# Side-chain replacements in a nanobody against a Geoglobus MoaD family protein

The nanobody covered a face of the Geoglobus MoaD family protein formed by β-strands and their adjoining loops, where aromatic and aliphatic side chains lay among polar and charged ones. Nothing was assayed; all structures and effects on binding were computed predictions.

Target sequence: MVVIELFATLRERYGKRAEVDARTLEEAVRKACEVFGEEFYREVYEEDGTLRDDRIILINGRNVKDMEKIPELREGDRIAIFPPIAGG

Starting nanobody: QVKLEESGGGLVQAGRSLRLSCAASEHTYDLYLMGWFRQAPGKERESVAVILVSDGSTSYADSVKGRFTISRDNAKKTLYLQMNSLKPEDTAVYYCAAMTKRRLSSWSWGQGTQVTVSS

The predicted pose of the binder on its target:
Amino acid sequence: MVVIELFATLRERYGKRAEVDARTLEEAVRKACEVFGEEFYREVYEEDGTLRDDRIILINGRNVKDMEKIPELREGDRIAIFPPIAGG
Amino acid sequence: QVKLEESGGGLVQAGRSLRLSCAASEHTYDLYLMGWFRQAPGKERESVAVILVSDGSTSYADSVKGRFTISRDNAKKTLYLQMNSLKPEDTAVYYCAAMTKRRLSSWSWGQGTQVTVSS
Repeated sequence: MVVIELFATLRERYGKRAEVDARTLEEAVRKACEVFGEEFYREVYEEDGTLRDDRIILINGRNVKDMEKIPELREGDRIAIFPPIAGG
Repeated sequence: QVKLEESGGGLVQAGRSLRLSCAASEHTYDLYLMGWFRQAPGKERESVAVILVSDGSTSYADSVKGRFTISRDNAKKTLYLQMNSLKPEDTAVYYCAAMTKRRLSSWSWGQGTQVTVSS
């Protein structure tokens, strides 16, 4: 099981936490929609299936933008998702 | 660049407490996230606690939940980690970390402070 935690306005709108069985970030987000609601998917992914570039997503504290490739998820991994930043 | 200086590490008996401090230079209004990470010998650096600067919401690793508390003094630009009920497995170098609003792609790191918990 991996844990998805939401922060700030995402927490207020969708919920605090979901636990899902997933091997990839996209699979984790899709399964988390069963907890957070279907609209949640588009908070993380664009319509064409690419990650939105204005979100902060940490896997075990490491920002996914600082990775060449997002690794397969392991049991006990923690995913933290933060809403977009207004302004620079 | 944000500069981070940790302090408060040392040798402590199991069951006791330590409080780590991290001073952040001059970029308080630019900070987005702050956190504490640790790295034990032979292990990968792991997230211990993270705090969102805007609203103070926090996240903790399961191994420290209920024992460690991350907090921030905005006036002094200081991040704290209160470590209670320390265990030998908490032995590690502890790093303060920050993400600024201008550079959200990666953490800036302090140089680390050693915490050693003896049984």

Numbering is sequential along each chain and follows no antibody scheme. Each variant was made from the baseline, the best design up to that point, which changed only when a variant improved on it.

## M99L

The M99L variant was predicted to lose affinity. In CDR3, Met99 had rested against target Asn63, whereas leucine only grazed target Ile56. The shorter, branched side chain probably lacked the reach, and a new contact between binder Val50 and target Phe7 did not compensate.

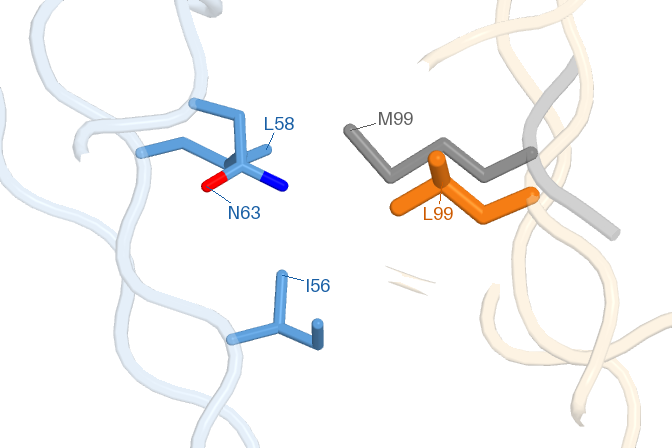
M99L, with the old side chain in gray, the new one in orange, and target Ile56, Leu58 and Asn63 in blue. Each close-up shows one of several predicted models, with close polar atoms joined by dashes; a bond that most other predictions lack is treated as absent in the text.

## S59Q

When S59Q was modeled, the complex was greatly stabilized, and the variant became the baseline. Ser59 in CDR2 had hydrogen-bonded to target Glu5 and Arg78 and touched Phe7. Glutamine kept the Glu5 bond, lay against Arg78 and bonded to the backbone of target Ile79. Reaching that strand with a longer amide apparently outweighed the losses, which included a bond from the binder's Tyr60 backbone to Arg78.

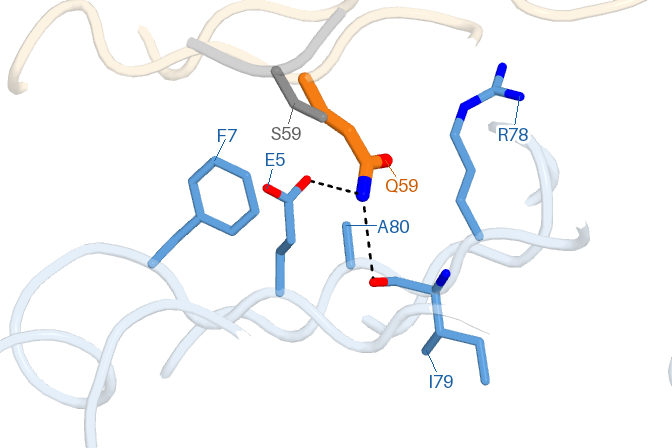
S59Q with target Glu5, Phe7, Arg78 and Ile79.

## S57R

The S57R variant was predicted to bind far worse. Ser57 in CDR2 had sat against target Phe7. With arginine, the binder could not be placed reliably, so no new contacts could be read; the long, charged side chain may simply not have fitted.

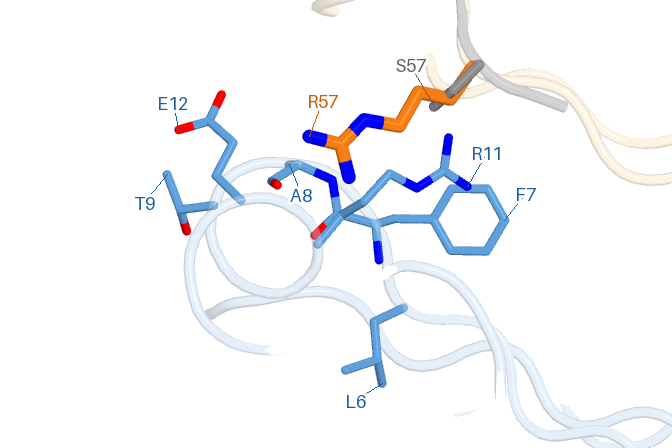
S57R laid onto the earlier design's pose, with target Phe7, Ala8, Arg11 and Glu12.

## T58I

After T58I, the binder showed a loss in computed affinity. Both threonine and isoleucine at this CDR2 position merely brushed target Phe7, and binder Ser47 gained a hydrogen bond to the backbone of target Asn60. These contacts did not explain the loss.

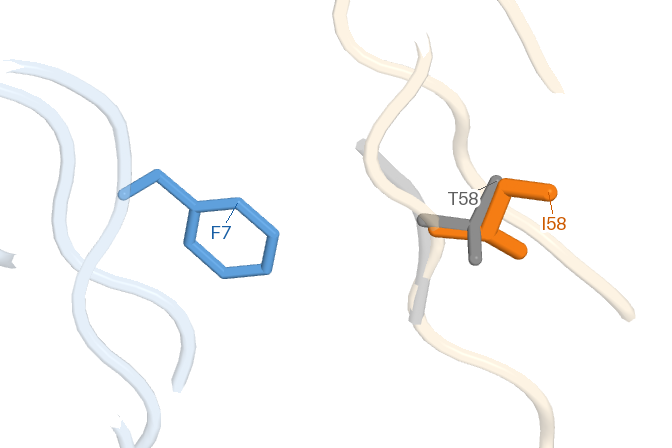
T58I beside target Phe7.

## L33I

For predicted binding, L33I was harmful. Leu33 in CDR1 had packed against target Phe82. Isoleucine kept that contact and added target Ile56, while binder Leu52 picked up target Phe7. The extra contacts brought no benefit, perhaps because branching next to the backbone fitted this hydrophobic patch less well.

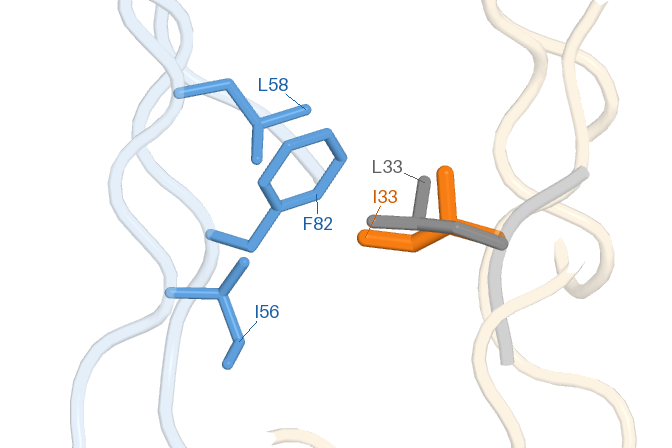
L33I with target Ile56, Leu58 and Phe82.

## S57G

The S57G variant was predicted to gain affinity and was carried forward. Serine had pressed against target Phe7, which glycine hardly touched. Removing the side chain may have relieved crowding beside the ring, or let CDR2 adopt a backbone conformation more accessible to glycine.

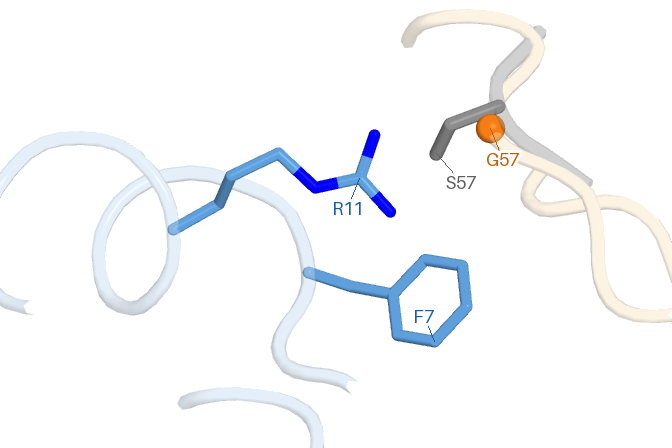
S57G with target Phe7 and Arg11.

## L104T

When L104T was modeled, the stability of the complex was essentially unaffected, so leucine stayed. Leu104 in CDR3 had covered target Ile56 and Ile85 and made a backbone hydrogen bond to target Asn63. Threonine gave up only Ile85, suggesting that this contact contributed little.

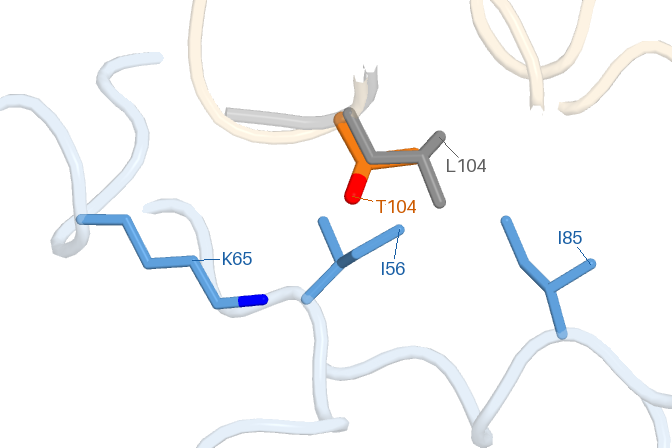
L104T with target Ile56, Lys65 and Ile85.

## L52A

The L52A variant was expected to bind far worse. Like leucine, alanine at this CDR2 position touched target Phe82, but a methyl group presumably buried much less of the ring. New contacts from binder Tyr32 to target Ile56, and from binder Asp55 to the target's Ala8 backbone, did not make up the difference.

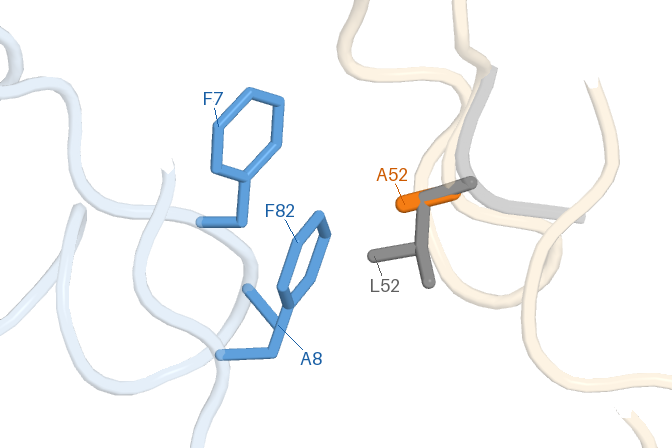
L52A with target Phe7, Ala8 and Phe82.

## S106L

After S106L, predicted affinity fell below the baseline. Ser106 in CDR3 had lightly touched target Asn63 and Asp66, and leucine only skimmed Asp66. A greasy side chain next to a carboxylate probably had little to bury itself against.

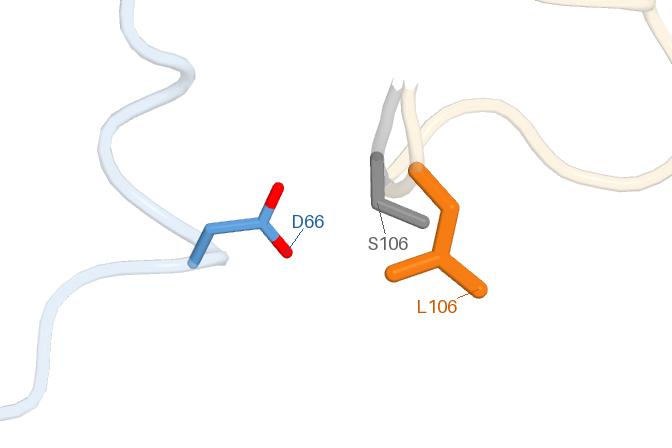
S106L beside target Asp66.

## S105K

For modeled binding, S105K was beneficial, and it joined the baseline. Ser105 in CDR3 had scarcely reached target Asn63, Lys65 and Asp66. Lysine lay against the latter two and made a backbone hydrogen bond to Asn63. Its long chain plausibly supplied packing surface, with a charge that suited Asp66.

Elsewhere, binder Ser106 gained a hydrogen bond to Asp66 and binder Tyr32 met target Ile56, while binder Met99 left Asn63, so the benefit may have been spread over several residues.

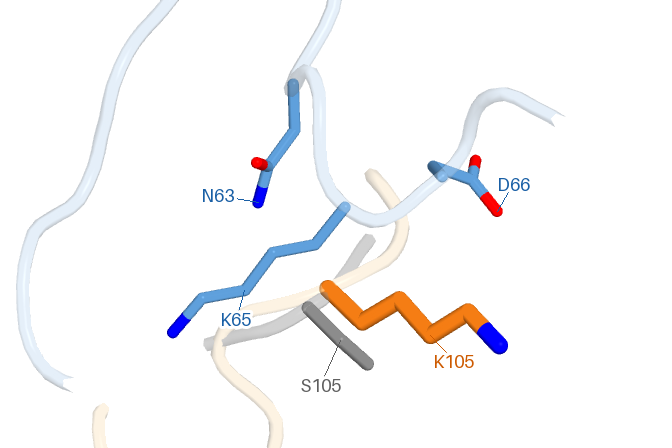
S105K with target Asn63, Lys65 and Asp66.

## K105R

The K105R variant was predicted to keep about the baseline's affinity, and lysine was retained. Arginine preserved lysine's contacts and added a hydrogen bond to the backbone of target Lys65, while binder Met99 returned to target Asn63. Either long, positive side chain seemed to serve.

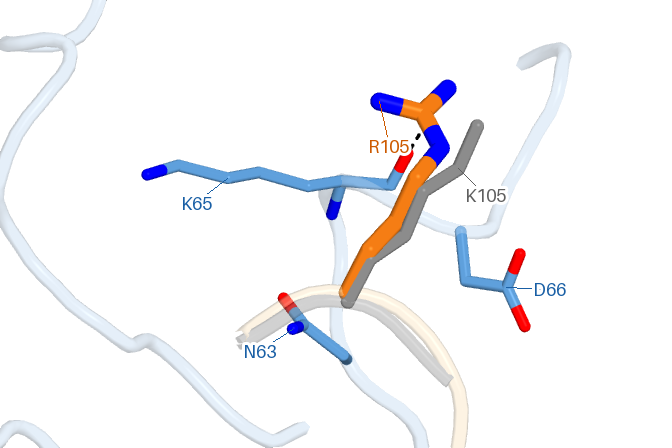
K105R with target Asn63, Lys65 and Asp66.

## L104W

When L104W was modeled, the complex was about as stable as before, and the baseline stood. Tryptophan kept leucine's contacts and extended to target Asp54 and Lys65. Binder Tyr32 and Met99 gained contacts with target Phe82 and Asn63, respectively, but binder Lys105 lost target Asp66. Since threonine had also been tolerated, the shared Ile56 contact and backbone bond to Asn63 on the target may have mattered more than size.

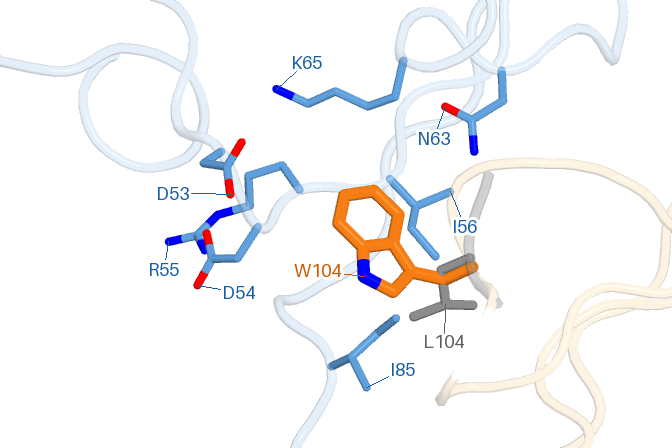
L104W with target Asp54, Ile56, Asn63, Lys65 and Ile85.

## S106T

The S106T variant was predicted to bind about as well and was not adopted. Serine's hydrogen bond to target Asp66 gave way to simple packing, and binder Met99 regained target Asn63. A small polar residue appeared sufficient here, even without that bond.

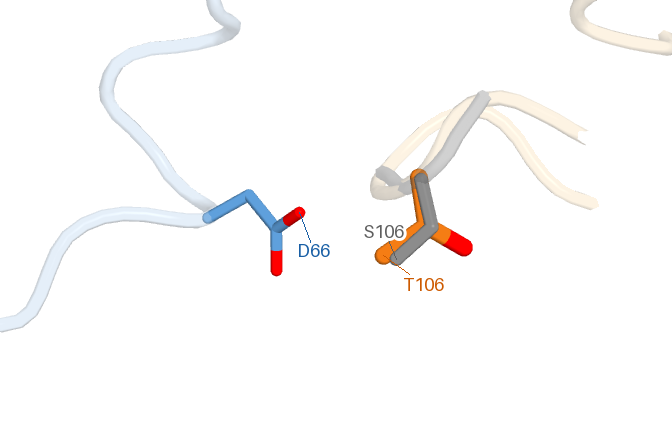
S106T beside target Asp66.

## G57T

After G57T, the binder showed a large loss in predicted affinity. Where glycine had only grazed target Phe7, threonine pressed on both Phe7 and Arg11; binder Met99 also regained target Asn63. Taken with the serine and arginine results, this suggested that the added contact at position 57 amounted to crowding or backbone strain.

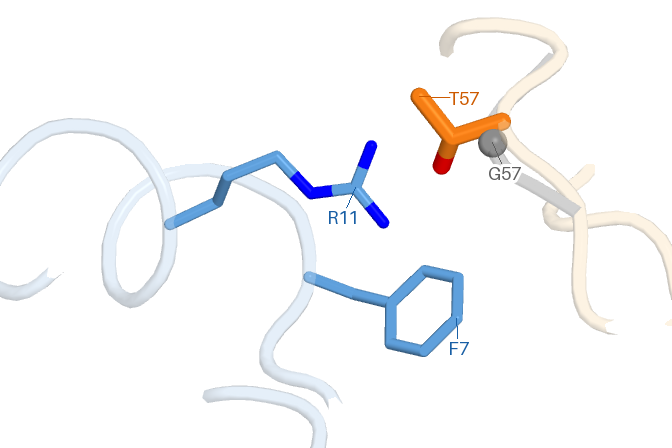
G57T with target Phe7 and Arg11.

## S106L alongside Lys105

On the baseline now carrying Lys105, S106L was again harmful to predicted binding. Leucine lay against target Asp66 in place of serine's hydrogen bond, and binder Lys105 lost its own contact with that residue. Threonine had given up the bond without penalty, so leucine's nonpolar bulk was the likelier cause.

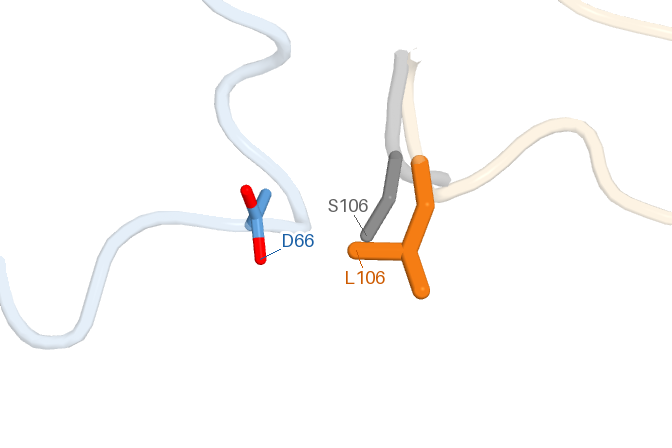
S106L with target Asp66.

## L33G

The L33G variant was predicted to suffer a large drop in affinity. Leucine had leaned on target Phe82, and with glycine no dependable binding geometry emerged. Removing the side chain probably left a gap over the ring and may also have loosened CDR1.

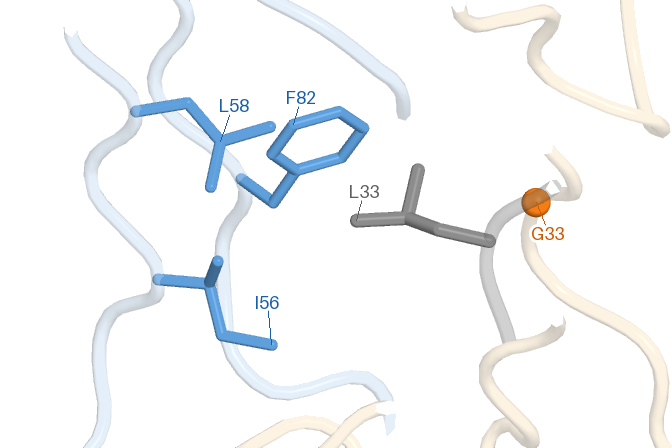
L33G with target Ile56, Leu58 and Phe82.

## D55L

When D55L was modeled, the complex was strongly destabilized. Asp55 in CDR2 had made only glancing contact with target Ala8; leucine packed against it, and binder Tyr32 gained target Phe82. The contacts did not account for the loss, although aspartate often stabilizes turns and may have done so here.

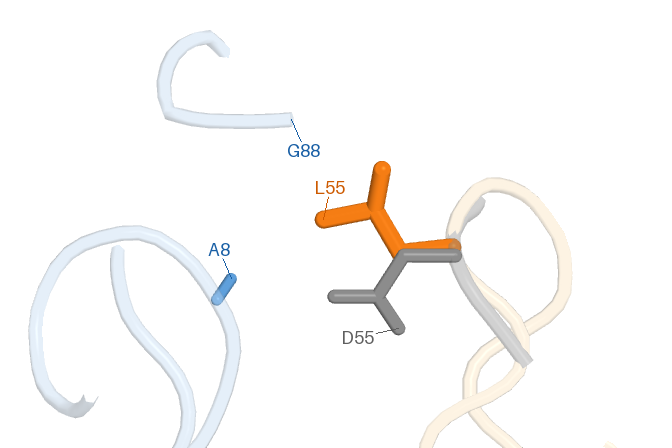
D55L with target Ala8 and Gly88.

## Q59S

The Q59S variant, which restored the starting residue, was predicted to bind far worse. Serine kept the hydrogen bond to target Glu5 but lost Arg78 and the Ile79 backbone. The binder's framework Ser47 also lost its bonds to Arg78, and binder Ser106 its bond to target Asp66, although binder Leu52 gained target Phe7. Glutamine thus seemed to support a wider polar network.

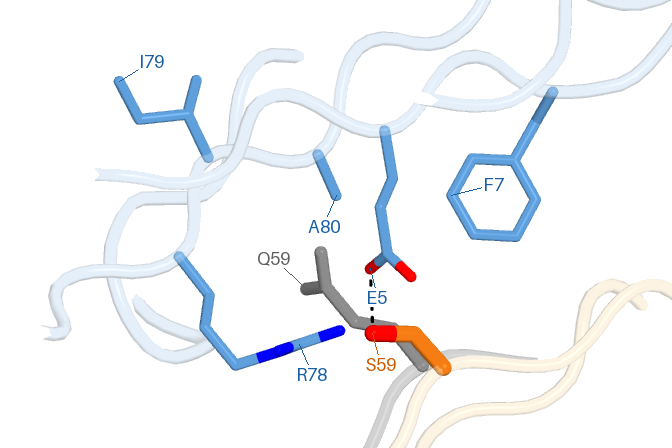
Q59S with target Glu5, Phe7, Arg78 and Ile79.

## The final design

The best design carried S59Q, S57G and S105K, and was predicted to bind far better than the starting nanobody.

Final sequence: QVKLEESGGGLVQAGRSLRLSCAASEHTYDLYLMGWFRQAPGKERESVAVILVSDGGTQYADSVKGRFTISRDNAKKTLYLQMNSLKPEDTAVYYCAAMTKRRLKSWSWGQGTQVTVSS

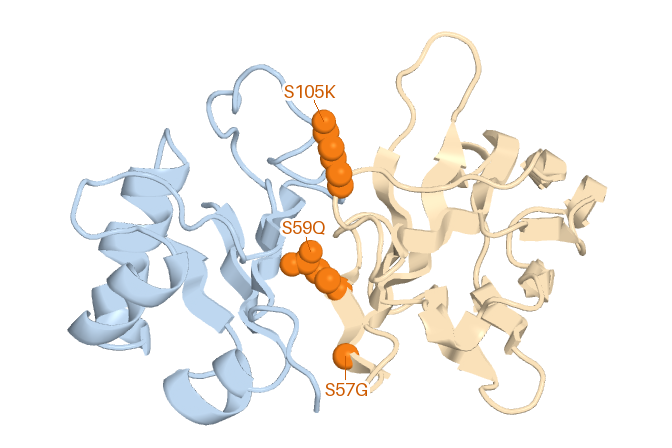
The final complex, with the target in pale blue, the binder in pale orange, and side chains that differ from the start as orange spheres.

## What this target wanted from a binder

On the hydrophobic patch, the predictions favored leucine at binder positions 33 and 52, both against target Phe82. Binder Tyr32 and Leu104 covered target Ile56 and Ile85, with position 104 also accepting threonine or tryptophan. Binder Phe37 and Trp107 met target Gly61, and binder Val50 met target Leu58, but like Tyr32 these were never varied.

Around that patch, the predictions favored glutamine at binder position 59 to span target Glu5, Arg78 and the Ile79 backbone, and glycine at 57 beside target Phe7. Facing the target loop from Asn63 to Asp66, they favored lysine or arginine at 105, followed by serine or threonine at 106.

They argued against trimming binder Leu33, Leu52 or Gln59, adding a side chain at 57, placing isoleucine at 33 or 58, and placing leucine at 55, 99 or 106.